Scientist: How does a binder grip a surface where exposed leucines sit among acidic side chains? It has to cover the greasy groups without stranding the charged ones away from water. That is the problem at this site on the acyl carrier protein from Cellulomonas.

The target sequence is: MTTTDTDVLSRLRTELASVRPDIAATAPADATLKHDLEIDSLDVLEYVARVEAAFGLVVPDEDWQAVATLDSLAAYVAAHRTAP

The starting design, a minibinder of 93 residues, is: MSKKEELIEFLENLKDLVREYSEDGEIREEDLSEIERVIKVVEESDSWREIKAEMRVLVKELKRRNGGNEKFERKLERNYRKALRVIAKVLAQ

In silico complex, binder last:
Amino acid sequence: MTTTDTDVLSRLRTELASVRPDIAATAPADATLKHDLEIDSLDVLEYVARVEAAFGLVVPDEDWQAVATLDSLAAYVAAHRTAP
Amino acid sequence: MSKKEELIEFLENLKDLVREYSEDGEIREEDLSEIERVIKVVEESDSWREIKAEMRVLVKELKRRNGGNEKFERKLERNYRKALRVIAKVLAQ
Repeated sequence: MTTTDTDVLSRLRTELASVRPDIAATAPADATLKHDLEIDSLDVLEYVARVEAAFGLVVPDEDWQAVATLDSLAAYVAAHRTAP
Repeated sequence: MSKKEELIEFLENLKDLVREYSEDGEIREEDLSEIERVIKVVEESDSWREIKAEMRVLVKELKRRNGGNEKFERKLERNYRKALRVIAKVLAQ
């Protein structure tokens, strides 16, 4: 559902602003967070922790490839979020 | 277990990690001393932003000093993620 993915992507950008407010609104959704956007590795870890708290989920180490881009993370969140 | 107790457990695990990777070489007393300092910050600070900032500085320095040891870095990052989850939940409120 594109509406659900759009809501997730919007929230992912909101959380990204906590570590990179300069690019959160405009970063291409298919750009790699670490390499294309040059987000520091520790900031990526902090960003993911904020995403986990925002959506009530955990991204285990084995799923870390999902953290590559906003698009892949949004798809991951949409597939794995749990309802309260 | 309180949120501060969870962070102190992370920091104690970090001391164990530093000791584990020091056994074949010199003990990094500076790393152990800095971890103890941050434990005191967690115990005494009223500011979660201060706690987060101090933990980031600590992890960055440990990563820099122990760079090149891939296993250490993976374990360090895994432990740090747990601490960040605790902090993120507190700051989201």

Colleague: The binder faces this site with its third and fourth helices. All structures and binding changes here are computed rather than measured, reflecting how a structure prediction model rates each variant's interface. Each candidate is made from the running best and compared with it.

Scientist: What happens with methionine in place of Ala88, on the binder's fourth helix?

Colleague: It is predicted to be neutral. Alanine rests against target Ala49, and the longer methionine also reaches target Glu46 and Arg50. The wider contact brings no evident benefit, so the starting design remains the running best.

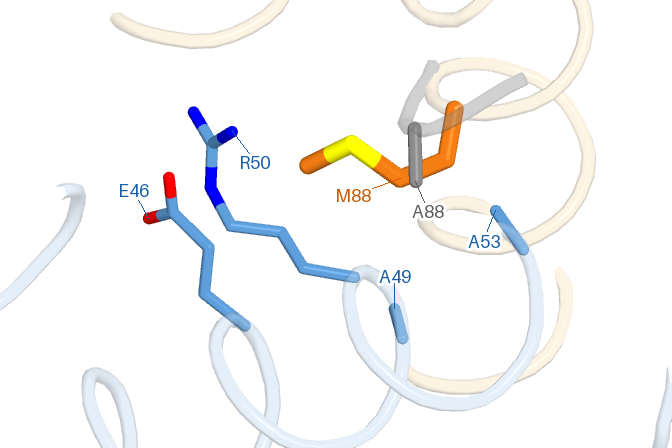
Methionine in place of Ala88, with the old side chain gray, the new one orange, and target Glu46, Ala49, Arg50 and Ala53 blue. These views use one predicted model apiece and draw its polar contacts as dashes; a bond that most other predictions lack is treated as absent in the text.

Scientist: And glutamate in place of Arg56, on the third helix?

Colleague: That is predicted to be harmless, though no improvement. Arginine forms salt bridges with target Asp40 and Asp43 and lies against Leu42. Glutamate instead sits near the like charges of target Asp43 and Glu46, and binder Lys52 stops packing against that Glu46. The contacts don't explain why this is tolerated. Arginine stays.

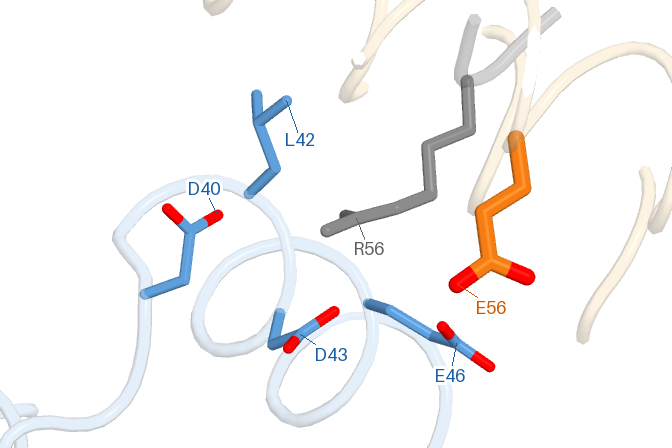
Glutamate in place of Arg56, with target Asp40, Leu42, Asp43 and Glu46.

Scientist: What about leucine in place of Ala88?

Colleague: Predicted binding is about the same. Leucine keeps the contact with target Ala49 and adds Arg50. Elsewhere, binder Lys63 meets target Leu42 and binder Leu84 meets target Ala49, while binder Lys52 nears the like charge of target Arg50. As with methionine, extra bulk seems to be accommodated without reward, and alanine is kept.

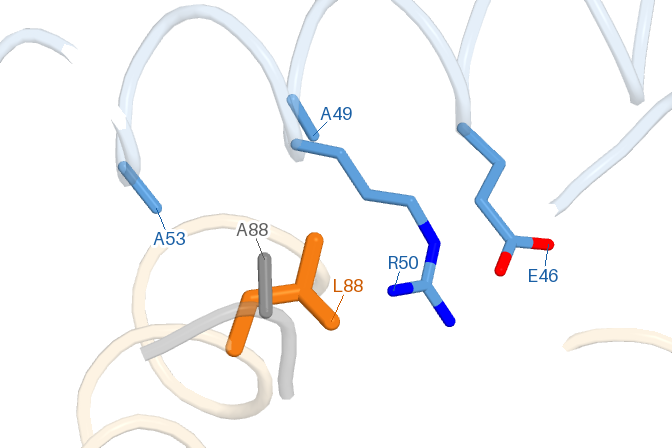
Leucine in place of Ala88, with target Glu46, Ala49, Arg50 and Ala53.

Scientist: How does proline in place of Val59, on the third helix, fare?

Colleague: It is computed to be strongly unfavorable. Valine sits against target Leu42, which proline only grazes. Binder Arg56 shifts from target Asp40 and Leu42 toward Glu46, and binder Lys52 loses its packing on target Glu46 and approaches Arg50. Proline lacks the backbone hydrogen that a helix uses for hydrogen bonding, so distortion may add to the cost of the lost contact.

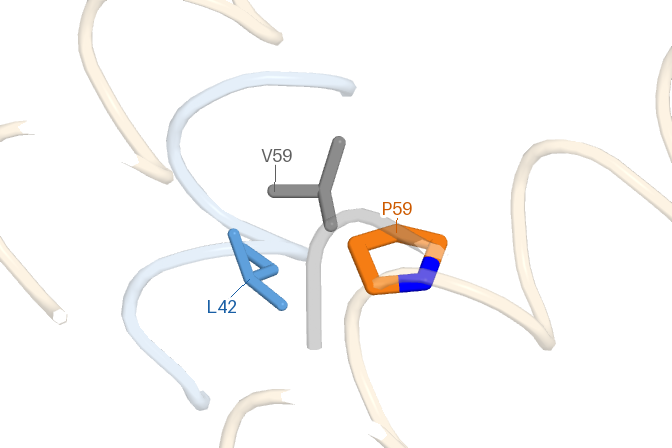
Proline in place of Val59, with target Leu42.

Scientist: One residue along, what does methionine in place of Lys60 do?

Colleague: This replacement is predicted to be neutral and is not carried forward. Lysine lies against target Leu42, as the hydrocarbon part of its side chain allows, whereas methionine hardly reaches it. That particular contact seems to contribute little.

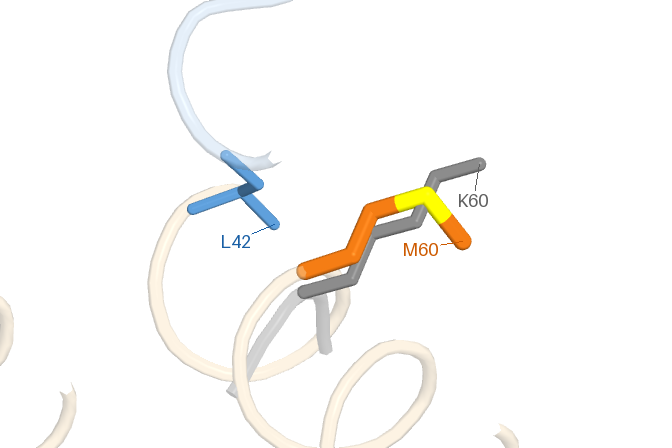
Methionine in place of Lys60, with target Leu42.

Scientist: And arginine in place of Tyr80, on the fourth helix?

Colleague: The candidate is a far poorer predicted binder. Tyrosine covers target Leu42, but with arginine the binder cannot be placed reliably, so there are no new contacts to describe. Presumably a flexible, charged group is a poor substitute for an aromatic ring against leucine, even on an acidic target.

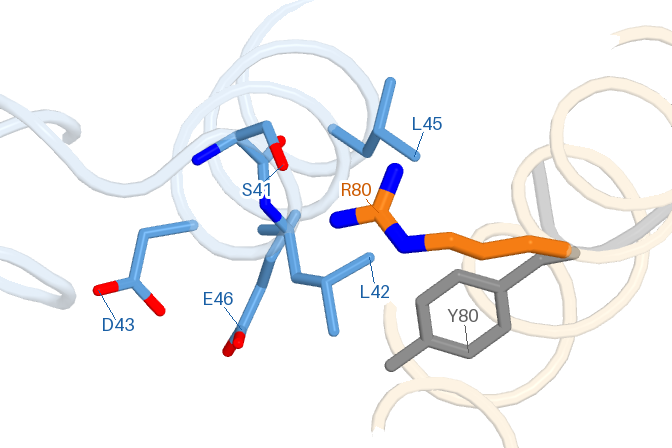
Arginine in place of Tyr80, laid onto the earlier design's pose, with target Ser41, Leu42, Asp43, Leu45 and Glu46.

Scientist: What comes of tryptophan in place of Arg56?

Colleague: It is computed to be neutral, leaving the running best unchanged. Tryptophan still leans on target Leu42 and trades the salt bridges for a hydrogen bond to target Asp43. Binder Lys60 picks up a salt bridge with target Asp40. That might compensate, although the glutamate result suggests position 56 is simply permissive.

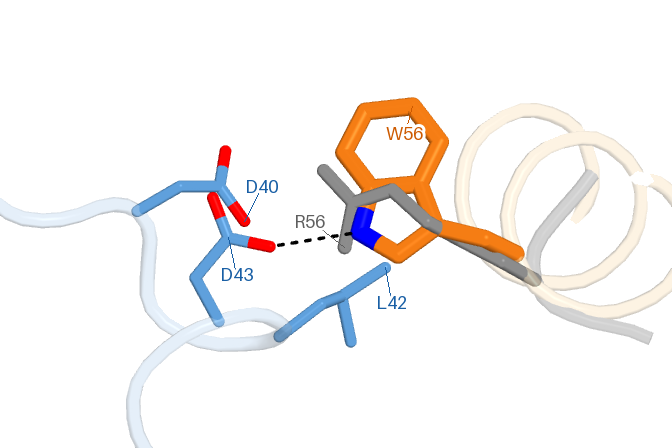
Tryptophan in place of Arg56, with target Asp40, Leu42 and Asp43.

Scientist: How about asparagine in place of Arg85, on the fourth helix?

Colleague: That is predicted to be highly deleterious. Arginine lies against target Glu52 and forms a salt bridge with it, while the short, uncharged asparagine only brushes target Glu52 and Val58. Binder Glu77 gains a hydrogen bond to target Ser41, and binder Arg56 lets go of target Asp40 and Leu42. The missing bridge to Glu52 is the likeliest cause.

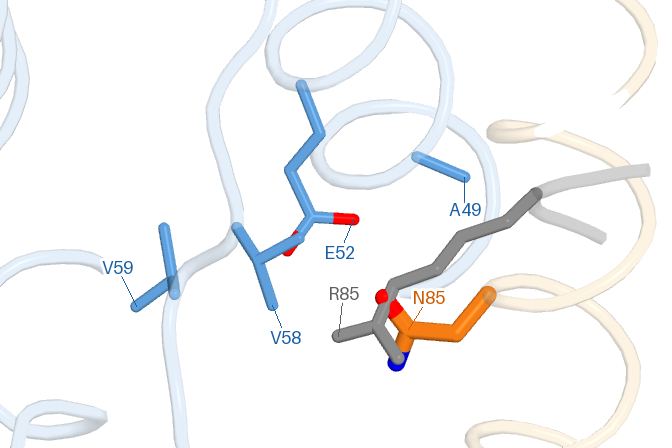
Asparagine in place of Arg85, with target Ala49, Glu52, Val58 and Val59.

Scientist: What does lysine in place of Glu77, on the same helix, do?

Colleague: It is predicted to be beneficial, and this candidate becomes the running best. Both side chains rest on target Leu45, and no new salt bridge appears, so the contacts alone don't account for the gain. Exchanging a negative charge for a positive one plausibly improves longer-range attraction to the acidic surface.

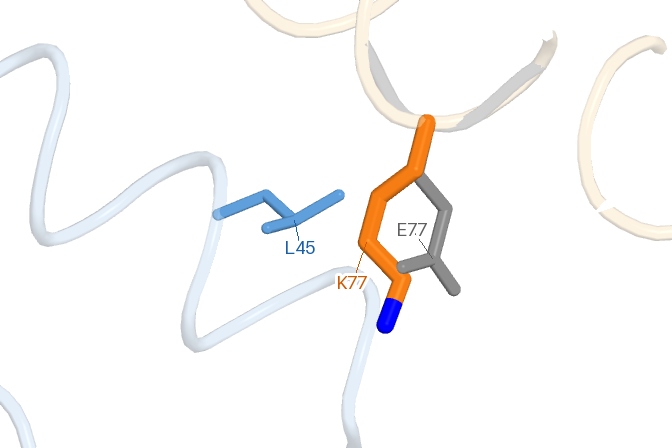
Lysine in place of Glu77, with target Leu45.

Scientist: With Lys77 carried forward, what about isoleucine in place of Tyr80?

Colleague: It is computed to be very unfavorable. Isoleucine scarcely meets target Leu42, which the tyrosine covered, and a new hydrogen bond from binder Arg85 to the backbone of target Val59 does not make up for it. Taken with the arginine result, this suggests that position 80 needs the ring's reach and breadth, and that being hydrophobic is not enough.

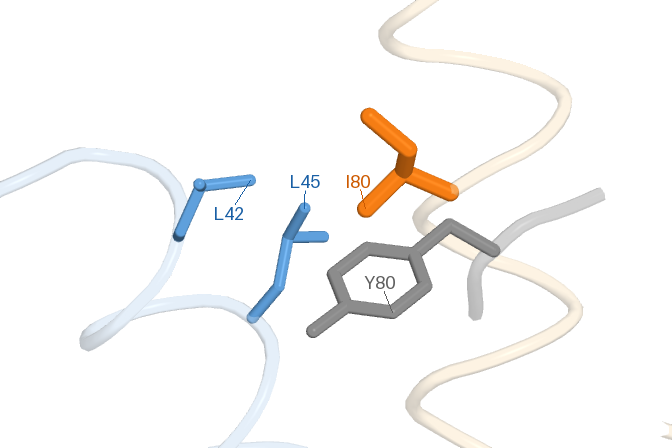
Isoleucine in place of Tyr80, with target Leu42 and Leu45.

Scientist: And isoleucine in place of Arg85?

Colleague: That gives a much poorer predicted binder. Isoleucine fits against target Ala49 and Glu52 but cannot form the salt bridge. Binder Arg81 also loses its contact with target Leu45, and binder Arg56 its bridge to target Asp40. Packing at position 85 apparently cannot stand in for charge pairing.

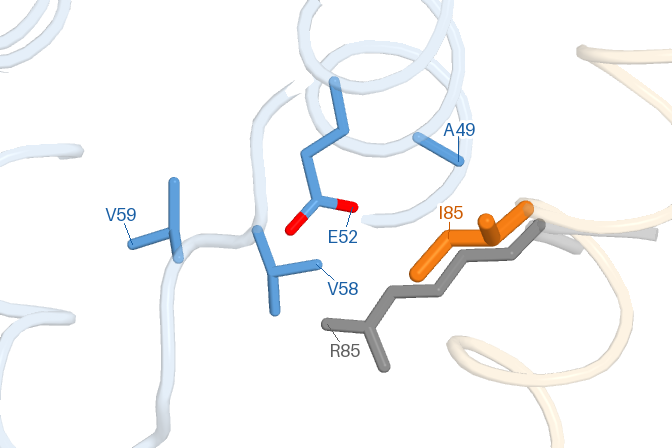
Isoleucine in place of Arg85, with target Ala49, Glu52, Val58 and Val59.

Scientist: What is the effect of glycine in place of Leu84, on the fourth helix?

Colleague: It is predicted to be very harmful. Leucine nestles against target Leu45 and Glu46, whereas glycine has no side chain and makes only a faint contact with target Ala49. The replacement probably leaves a gap in the interface, and glycine's flexibility may also weaken the helix.

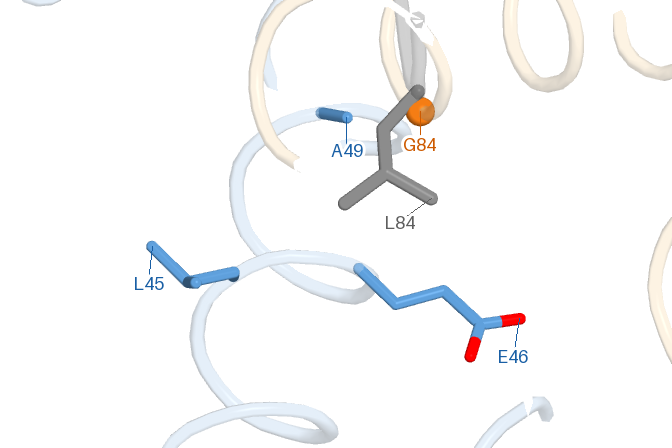
Glycine in place of Leu84, with target Leu45, Glu46 and Ala49.

Scientist: How does histidine in place of Arg85 compare with the running best?

Colleague: It is computed to be unfavorable by a wide margin. Histidine still touches target Glu52, but without a salt bridge. Binder Lys63 and Lys77 gain contact with target Leu42, while binder Arg56 loses its bridge to target Asp40. Histidine is shorter than arginine and mostly uncharged at neutral pH, which likely makes it a weak partner for the glutamate.

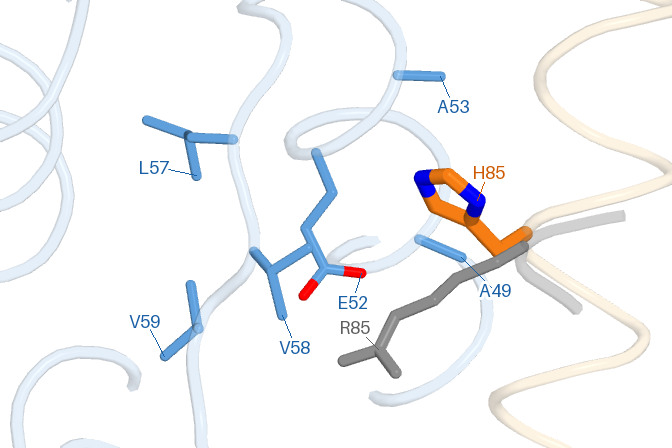
Histidine in place of Arg85, with target Ala49, Glu52, Ala53, Leu57, Val58 and Val59.

Scientist: What about isoleucine in place of Arg81, one helical turn away?

Colleague: It is predicted to be harmful, though less so than the replacements of Arg85. Arg81 lies across target Leu45 and Trp64, forms salt bridges with target Glu52 and Asp61, and hydrogen bonds to the backbone of target Val59. Isoleucine keeps the hydrophobic contacts and adds target Ala49, but loses the polar ones, which probably explains the decline. On the third helix, Lys60 pairs with target Asp43, and Lys63 takes over target Asp40 from Arg56 and touches target Leu42, without rescuing the candidate.

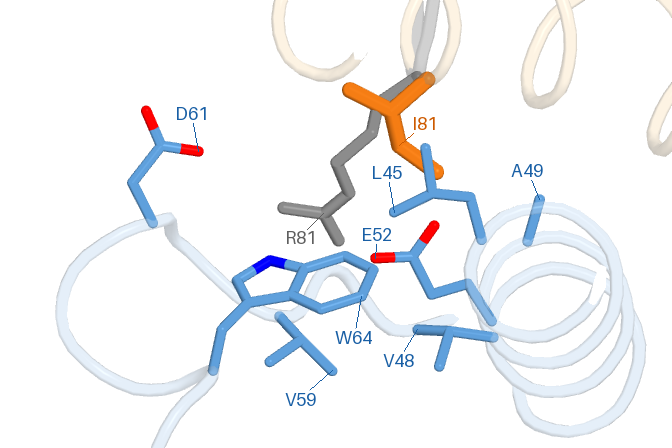
Isoleucine in place of Arg81, with target Leu45, Ala49, Glu52, Val59, Asp61 and Trp64.

Scientist: And lysine in place of Arg56?

Colleague: The prediction is neutral, so arginine stays. Lysine holds the salt bridge with target Asp43 and gives up the one with Asp40. Since that bridge seems dispensable, its loss is unlikely to explain the outcomes at binder positions 81 and 85.

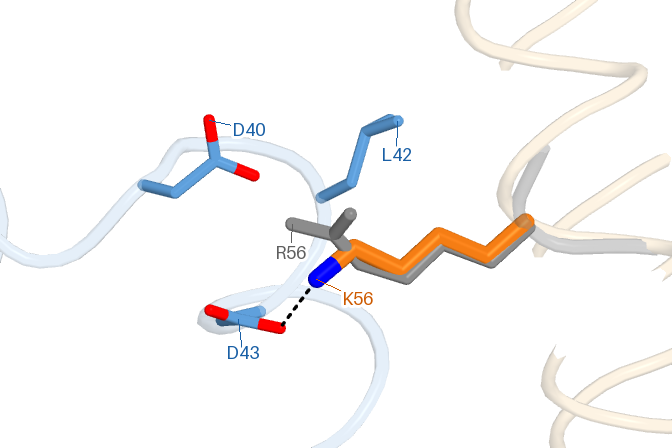
Lysine in place of Arg56, with target Asp40, Leu42 and Asp43.

Scientist: What happens with proline in place of Leu84?

Colleague: This candidate is a far poorer predicted binder. Leucine sat against target Leu45 and Glu46, and with proline no dependable arrangement of the complex emerges. Like glycine, proline both removes the leucine and disfavors a helix, so lost packing and a disturbed backbone cannot be told apart.

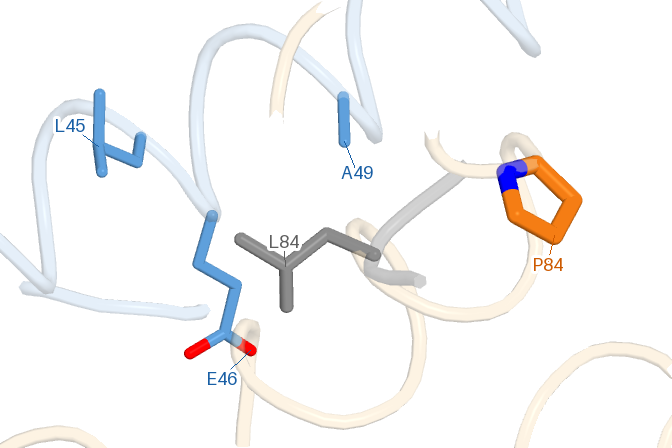
Proline in place of Leu84, laid onto the earlier design's pose, with target Leu45, Glu46 and Ala49.

Scientist: How does glutamate in place of Arg85 fare?

Colleague: It is predicted to be severely deleterious. The salt bridge with target Glu52 gives way to neighboring negative charges. Binder Arg56 switches from target Asp40 to Glu46, and binder Lys60 and Lys63 pair with target Asp43 and Asp40 respectively, yet these bridges do not compensate. Repulsion may contribute, but asparagine, isoleucine and histidine suggest that losing arginine's pairing is costly enough by itself.

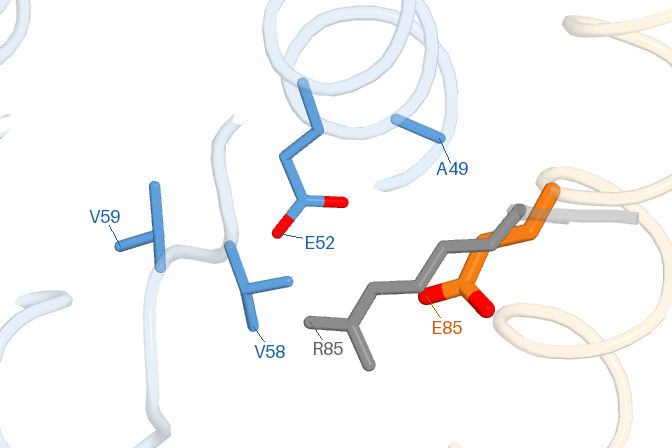
Glutamate in place of Arg85, with target Ala49, Glu52, Val58 and Val59.

Scientist: What about asparagine in place of Lys63, on the third helix?

Colleague: It is predicted to be harmless but no better, and is not kept. Lysine's hydrogen bond to target Ser41 is exchanged for contact with target Leu42. Binder Lys77 now bonds to that serine and touches that leucine, perhaps filling the role. Binder Lys60 also gains a bridge to target Asp43, while binder Lys52 loses its packing on target Glu46 and binder Arg56 its bridge to target Asp40.

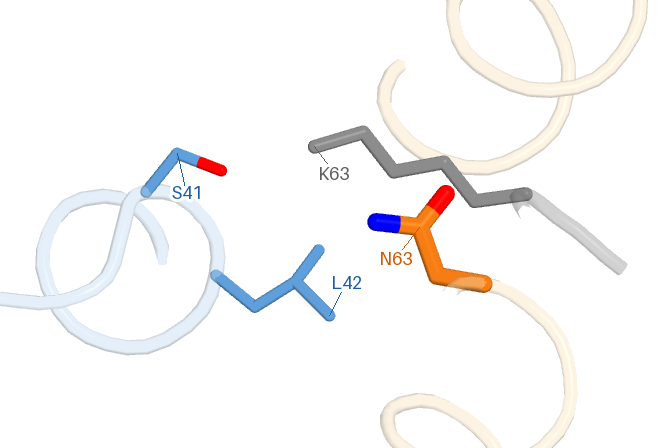
Asparagine in place of Lys63, with target Ser41 and Leu42.

Scientist: And proline in place of Lys89, near the end of the fourth helix?

Colleague: It is computed to be favorable, and the candidate becomes the running best. Lysine has no consistent contact with the target, and proline only skims target Ala53, so the contacts don't explain the gain. A proline this close to the chain's end may disturb less than one at position 59 or 84, but that would only account for its being tolerated.

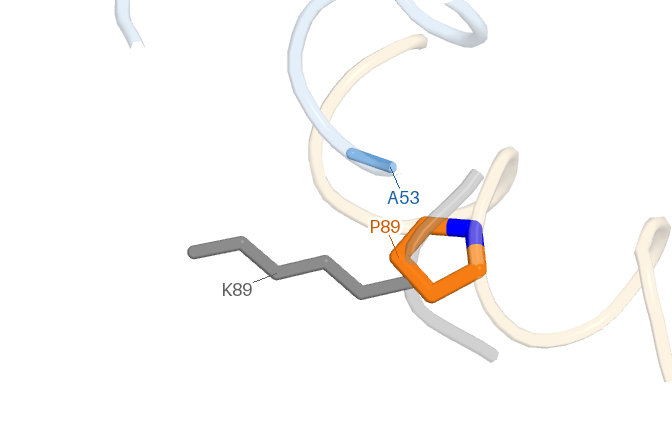
Proline in place of Lys89, with target Ala53.

Scientist: Which design is best overall?

Colleague: The one with lysine in place of Glu77 and proline in place of Lys89. It is a far better predicted binder than the start, and its interface is modelled with confidence.

Its sequence is: MSKKEELIEFLENLKDLVREYSEDGEIREEDLSEIERVIKVVEESDSWREIKAEMRVLVKELKRRNGGNEKFERKLKRNYRKALRVIAPVLAQ

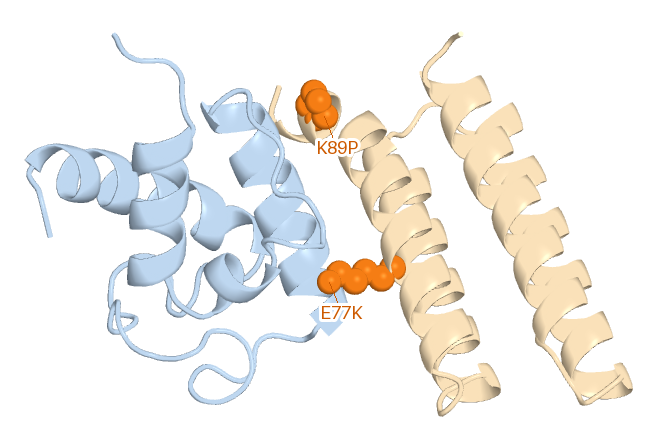
The whole final complex, with the target pale blue, the binder pale orange, and the changed side chains, Lys77 and Pro89, as orange spheres.

Scientist: So what does this target want from a binder?

Colleague: The predictions favor a hydrophobic center with long, positive side chains beside it. In the center, binder Tyr80 and Val59 cover target Leu42, and binder Leu84 covers target Leu45. Position 80 appears to need a broad aromatic ring, and positions 59 and 84 nonpolar side chains that preserve the helix, though only helix breakers were tried at those two. Alongside, binder Arg85 pairs with target Glu52, and binder Arg81 links target Glu52 and Asp61 while resting on Leu45 and Trp64.

The predictions also favor lysine over glutamate at binder position 77 and, for unclear reasons, proline at 89. Positions 56, 60, 63 and 88 accept the replacements tried without gaining from them. What they disfavor is removing either arginine at 81 or 85, giving up the ring at 80, or putting proline at 59 or 84 or glycine at 84.